Engineer: The nanobody covers a largely helical surface of the mono-oxygenase ydhR from Pseudomonadota, where aromatic and aliphatic side chains lie among charged ones.

The target sequence: MITAIVNFKLPADIDAQKAAELFKGSAPKYRGMKGLVRKYYLFDAEKRIGGGVYLWKSKADAEAVYTPQWQAYIAERYGAPPEIRYFETSVVVDNETDTILADAA

The starting nanobody: EVQLVESGGGLVQPGGSLRLSCAASGGTSENYTTGWFRQAPGKEREFVAAIDRKKGSTAYADSVKGRFTISADNSKNTAYLQMNSLKPEDTAVYYCAKVNPYFDIDWGQGTLVTVSS

This is the structural model for those sequences.
């Protein structure tokens, strides 16, 4: 499994309420998305940063979503490209569902 | 440019049903969801439901889960909100929204739903 941390700068007029509206409205797009295990929507009011933490089954699944076209669109709309950082993820602990997800490899 | 027109609001008794429609015109984007939000007097606008227009996957606020159903008819560029078992606390102006996957949202004009005896 691989974790992607994606951040991009938000326009100054997007406060916490507006961000929550946008995030909640967009959630169905990610439901059942190929290779996506979990997504956390992120908002930092002080630094005006939005984004997500995505847990993917593979990097290929992530790259099918973070296409060059998608990154160029974000750059055009928000004035800077998204920052994308990848982390190998061998274990996930979920105490709400009492599960441990672990890669065999 | 996408334009959103809500319809179907009105006065209904508690326990009744109402169906809201959201017709989209003008735009050609396929990478958006259609959402319903509502705002009661003196309160913040809150999420109700959303549907991905391509996949048909949905999300609901806990307060409406099991009572409201969002659907879409892509041949008509229209989304629907079926509201059953209506309660007085469902009284609000209901807004249709186009939620772009690239952090953009377009709002309709709103339609008033009043649930009262």
């Amino acid at each position: 499994m691989i974790t992607a941390i994606v951040n991009f700068k938000l326009p100054a007029d997007i406060d916490a309420q507006k961000a929550a509206e946008l995030f909640k409205g967009s959630a169905p797009k990610y439901r059942g998305m190929k290779g996506l295990v979990r997504k956390y929507y992120l908002f930092d009011a002080e630094k005006r940063i939005g984004g997500g933490v995505y847990l993917w089954k593979s990097k290929a699944d992530a790259e099918a979503v973070y296409t060059p076209q998608w990154q160029a669109y974000i750059a055009e709309r928000y004035g800077a490209p998204p920052e994308i950082r990848y982390f190998e993820t061998s274990v996930v602990v979920d105490n709400e569902t009492d599960t441990i997800l672990a890669d065999a490899a | 440019e996408v334009q959103l027109v809500e319809s179907g609001g009105g006065l209904v008794q508690p326990g009744g049903s109402l169906r809201l429609s959201c017709a989209a015109s003008g735009g050609t984007s396929e990478n958006y969801t259609t959402g319903w939000f509502r705002q009661a007097p003196g309160k913040e606008r809150e999420f109700v439901a959303a549907i991905d227009r391509k996949k048909g996957s949905t999300a609901y606020a806990d307060s409406v889960k099991g009572r409201f159903t969002i659907s879409a008819d892509n041949s008509k560029n229209t989304a629907y909100l079926q509201m059953n078992s209506l309660k007085p606390e469902d009284t609000a102006v209901y807004y249709c929204a186009k939620v772009n996957p690239y952090f953009d949202i377009d709002w309709g004009q709103g339609t008033l739903v009043t649930v009262s005896s």

How do they meet?

Analyst: Structures and binding effects here are all predictions, and experiments might show otherwise. Numbering is sequential along each chain, with no antibody scheme. In the binder's CDR3, Y102 rests against target W70, Y73 and I74, and F103 against target F8, I14, L22, F23 and Y78. CDR2 covers the area around target P28.

Engineer: What happens with K to G at position 55, Y to F at position 102 and F to D at position 103 of the binder?

Analyst: A large predicted loss. The mutant gives up the CDR2 lysine that hydrogen-bonds to the backbone of target K29 and R31, and puts a charge where a ring meets hydrophobic residues. No reliable pose emerges, and no single substitution can be blamed.

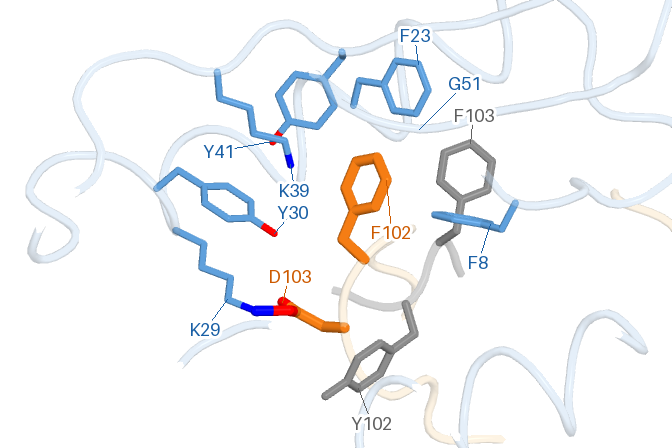
Y to F at position 102 and F to D at position 103 near target F8, F23 and Y30, with old side chains gray, new ones orange and target residues blue. Here and below, any dashes link polar atoms that lie close in one sampled model; the text counts only contacts that most of the models share.

Engineer: And T to L at position 33 with P to F at position 101?

Analyst: Predicted affinity rises, and this becomes the working design. In CDR1, T33 touches target P28, whereas L33 reaches S26 and K29. In CDR3, P101 only grazes target K29, whereas F101 lies against Y73. Either larger hydrophobic side chain could be responsible.

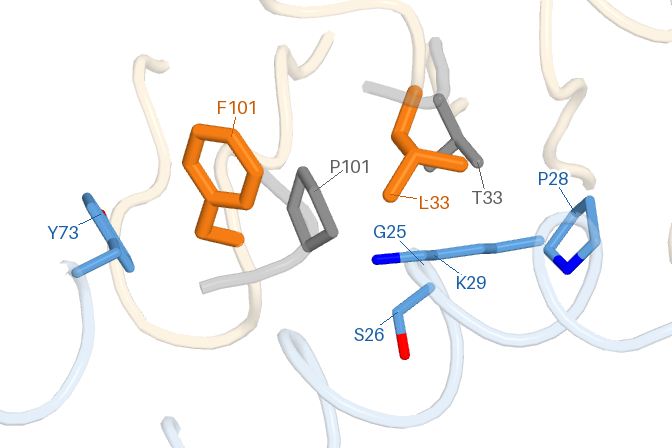
T to L at position 33 and P to F at position 101, with target S26, P28, K29 and Y73.

Engineer: What about F to W at position 101?

Analyst: It is predicted to improve binding and joins the working design. Phenylalanine meets target Y73, while tryptophan also reaches F8, I74 and Y78, so its broader ring probably fills this aromatic patch better. Binder Y102 now sits elsewhere than at the start, hydrogen-bonding to target Y30, K39 and Y54.

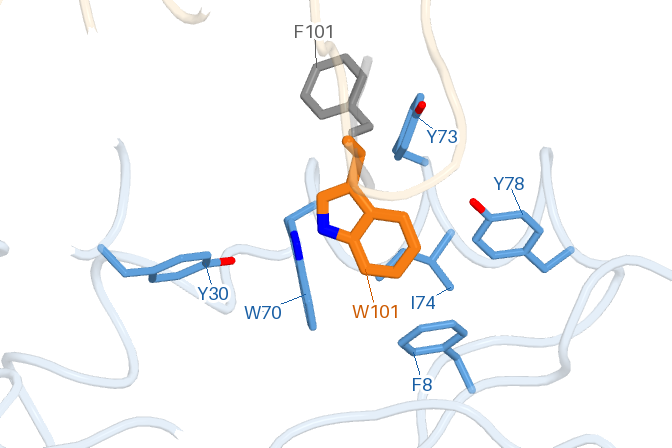
F to W at position 101, with target F8, Y73, I74 and Y78.

Engineer: How about L to T at position 33, Y to F at position 102 and I to V at position 105?

Analyst: Predicted affinity falls. T33 keeps target P28 but loses S26 and K29. F102 touches target F8 and G51 but lacks the hydroxyl for tyrosine's hydrogen bonds. In CDR3, V105 only brushes target L22, which isoleucine rests against.

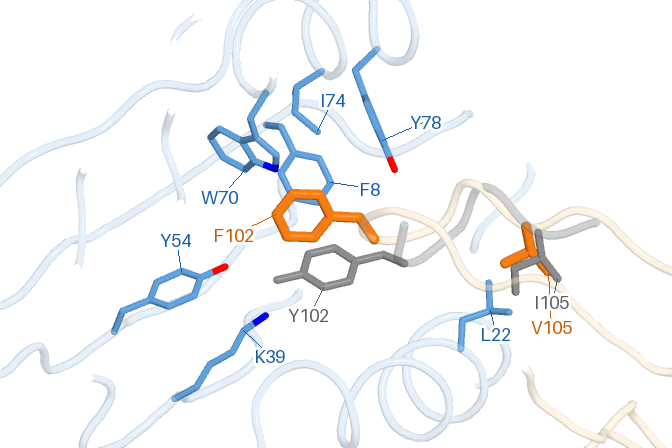
Y to F at position 102 and I to V at position 105, with target F8, L22, K39 and Y54.

Engineer: And S to D at position 29, L to T at position 33 and Y to F at position 102?

Analyst: A predicted loss. CDR1 position 29 has no lasting target contact either way. T33 merely grazes target G25 and K29, and F102 trades the hydrogen-bonding site for target W70, I74 and Y78, keeping F8. Those two substitutions are the likelier causes.

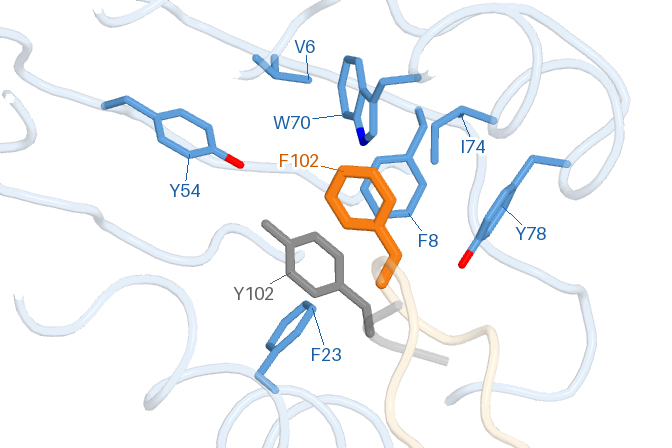
Y to F at position 102, with target F8, W70, I74 and Y78.

Engineer: What of N to D at position 31, Y to F at position 102 and F to D at position 103?

Analyst: Predicted affinity falls sharply, with no dependable pose. Binder N31, in CDR1, has no stable contact to lose. Removing both the Y102 hydroxyl and the F103 ring, which nestles among target F8, L10, I14 and F23, probably matters more.

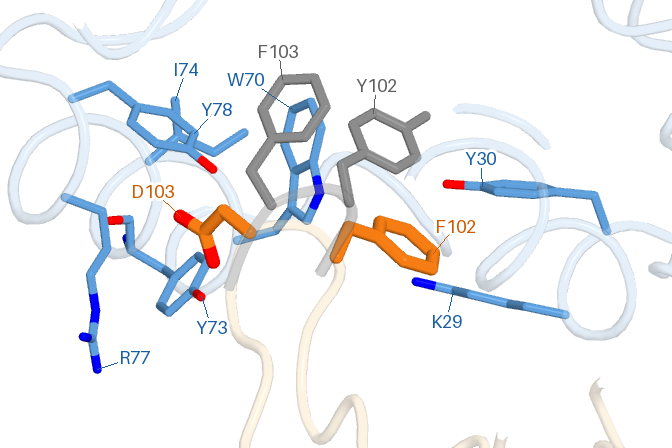
Y to F at position 102 and F to D at position 103, overlaid on the earlier pose near target W70, Y73 and Y78.

Engineer: What does Y to F at position 102 do alone?

Analyst: It is predicted to impair binding greatly. The ring leaves target Y30, K39 and Y54 for W70 and Y73, suggesting that the hydroxyl anchors this loop arrangement. The contacts do not explain why some mutants containing this substitution suffer less.

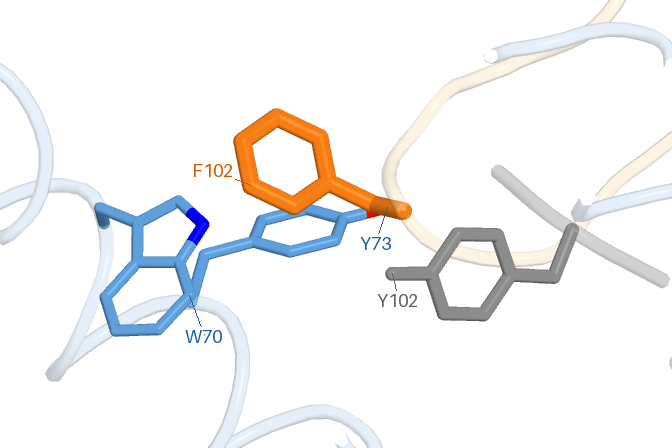
Y to F at position 102 near target W70 and Y73, with the old binder overlaid on the new pose.

Engineer: And L to N at position 33, K to I at position 55 and Y to D at position 102?

Analyst: A large predicted loss. D102 hydrogen-bonds to target S26 and Y30 and forms a salt bridge with K39, while N33 bonds to the backbone of target G25. However, I55 loses lysine's backbone bonds, and W101 loses target Y73 and Y78. The new polar contacts apparently cannot compensate.

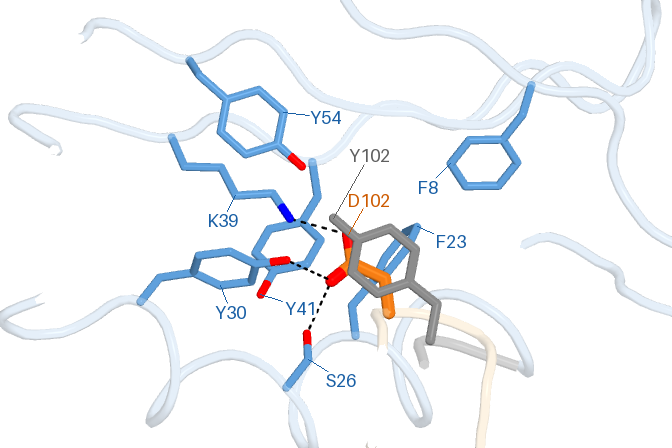
Y to D at position 102, with target S26, Y30 and K39.

Engineer: What about just Y to F at position 102 and F to D at position 103?

Analyst: Predicted affinity falls steeply. The binder shifts, F102 moves to target W70 and Y73, and D103 barely reaches target L22. Neither fills the hydrophobic patch that F103 vacates, which plausibly adds to the cost of losing tyrosine's hydrogen bonds.

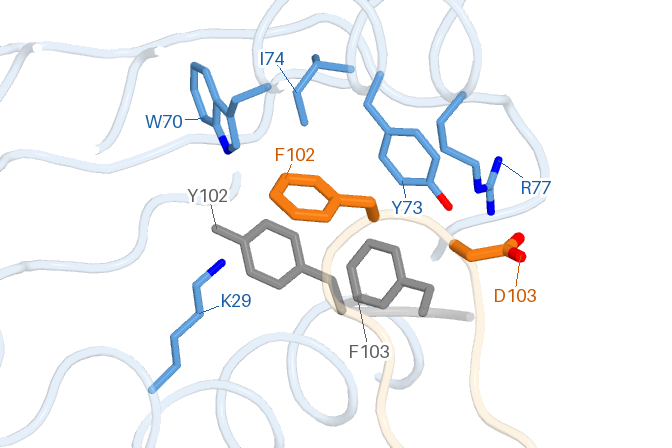
Y to F at position 102 and F to D at position 103 near target W70, Y73 and R77, with the old binder overlaid on the new pose.

Engineer: And K to S at position 55 with Y to F at position 102?

Analyst: The pair is predicted to impair binding severely. S55 loses lysine's hold on the target backbone, and F102 leaves tyrosine's site for target W70, Y73 and I74. The substitution at 102 does similar harm alone, so serine's share is unclear.

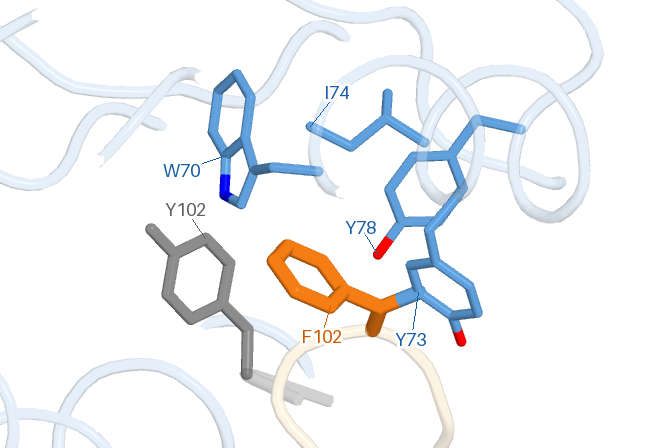
Y to F at position 102 near target W70, Y73 and I74, with the old binder overlaid on the new pose.

Engineer: How about Y to F at position 102, F to D at position 103 and I to V at position 105?

Analyst: A predicted gain, and all three enter the working design. F102 takes over the patch previously held by F103, including target F8, L10, I14, L22 and F23. D103 instead forms a salt bridge with target R77 and hydrogen-bonds to Y78. Only V105 separates this mutant from the unfavorable pair at 102 and 103. It scarcely touches target L22, so its smaller size may let the loop rearrange, although the earlier V105 mutant shows that it is no guarantee.

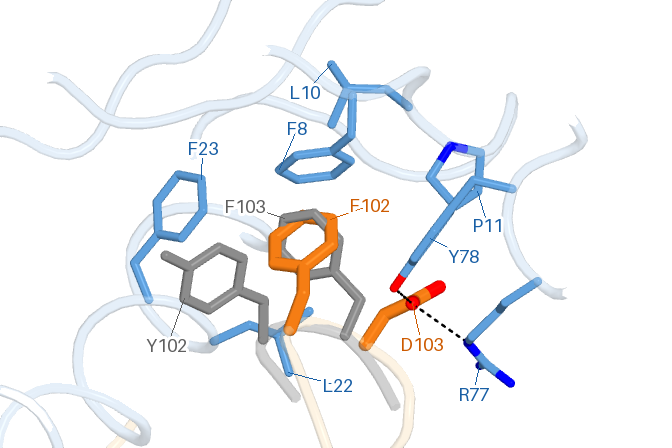
Y to F at position 102 and F to D at position 103, with target F8, L22, F23, R77 and Y78.

Engineer: What about I to E at position 51 and D to S at position 104?

Analyst: Predicted affinity drops sharply, leaving no reliable pose. In CDR3, D104 hydrogen-bonds to target Y73 and pairs with R77's charge, a pairing serine cannot provide. I51 in CDR2 hardly touches target P28, but a charge there could disturb the nanobody itself.

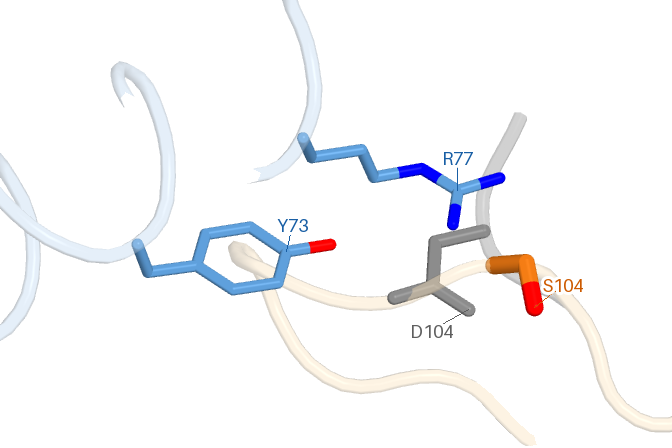
D to S at position 104, overlaid on the earlier pose near target Y73 and R77.

Engineer: And F to Y at position 102?

Analyst: A large predicted loss, with no trustworthy pose. Position 102 now faces target L10, I14, L22 and F23, where a hydroxyl would probably be crowded or lack a partner. Tyrosine's earlier advantage seems tied to the other loop arrangement.

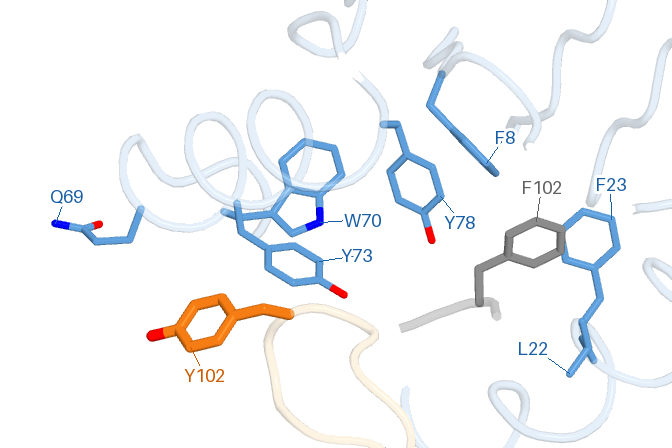
F to Y at position 102, overlaid on the earlier pose near target F8, L22, F23 and Y78.

Engineer: What of S to Y at position 57 and V to M at position 99?

Analyst: Predicted affinity is about level, so the working design stays. In CDR2, Y57 replaces serine's bond to the target P28 backbone with packing against P28, R31 and G32. In CDR3, M99 meets target G25 more fully than valine. Binder K55 loses its backbone bonds, perhaps cancelling any benefit.

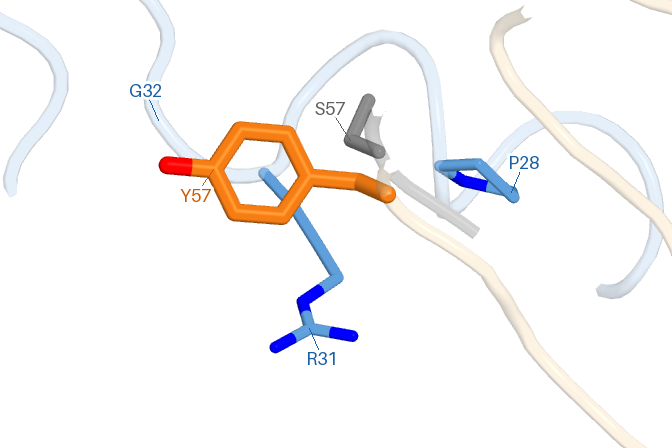
S to Y at position 57, with target P28, R31 and G32.

Engineer: And I to L at position 51 with D to F at position 104?

Analyst: These are predicted to impair binding greatly, and the pose is uncertain. Phenylalanine cannot reproduce aspartate's polar bonds to target Y73 and R77. Leucine is a mild substitution at a marginal contact, which points toward position 104 without isolating it.

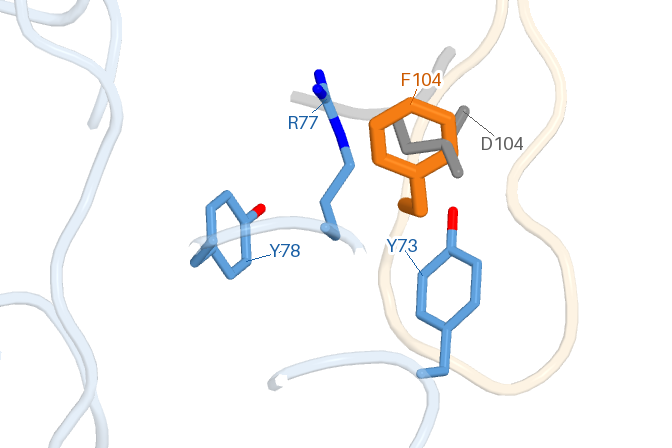
D to F at position 104, with target Y73, R77 and Y78.

Engineer: What about L to D at position 33?

Analyst: Predicted affinity falls heavily, with no dependable pose. Leucine lies against target S26 and P28, where burying a carboxylate is probably costly despite nearby target K29.

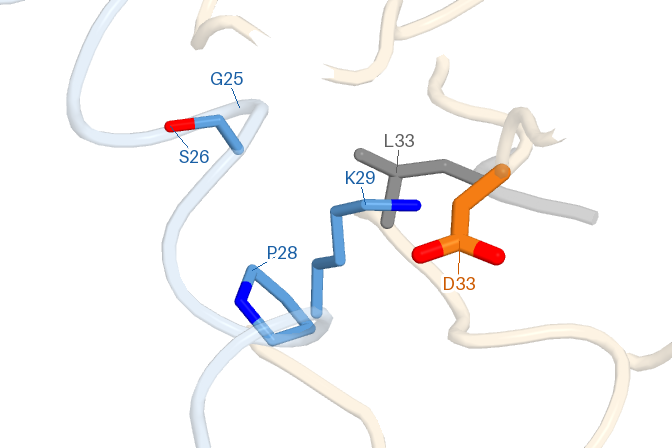
L to D at position 33, with target G25, S26, P28 and K29.

Engineer: Which design comes out best?

Analyst: The one carrying L33, W101, F102, D103 and V105, with a large predicted gain over the start and a confidently modelled interface.

Its sequence: EVQLVESGGGLVQPGGSLRLSCAASGGTSENYLTGWFRQAPGKEREFVAAIDRKKGSTAYADSVKGRFTISADNSKNTAYLQMNSLKPEDTAVYYCAKVNWFDDVDWGQGTLVTVSS

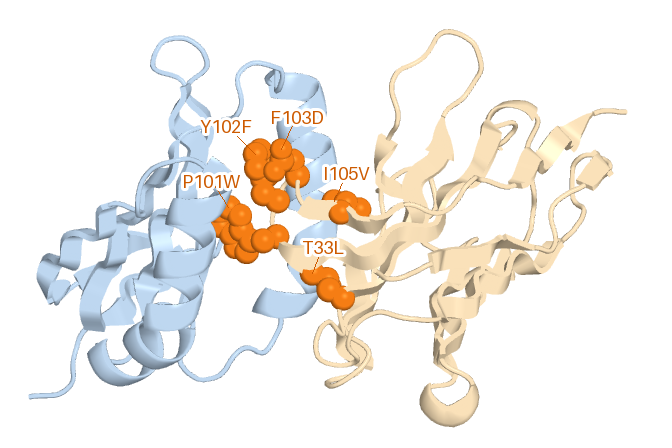
The whole final complex, with the target pale blue, the binder pale orange and side chains that differ from the start as orange spheres.

Engineer: What does this target want from a binder?

Analyst: The predictions favor a CDR3 with two aromatic residues followed by two acids. Tryptophan at 101 covers target F8, W70, Y73, I74 and Y78, and phenylalanine at 102 fills the hydrophobic patch around target L22 and F23. Aspartates at 103 and 104 engage target R77, with valine at 105 apparently permitting that arrangement. Leucine at 33 and CDR2's bonds to the target backbone cover the area around target P28.

They disfavor aspartate at 33, tyrosine at 102 once it faces the hydrophobic patch, and probably losing the acid at 104. Removing the ring at 103 is favored only where another ring takes its place on the target.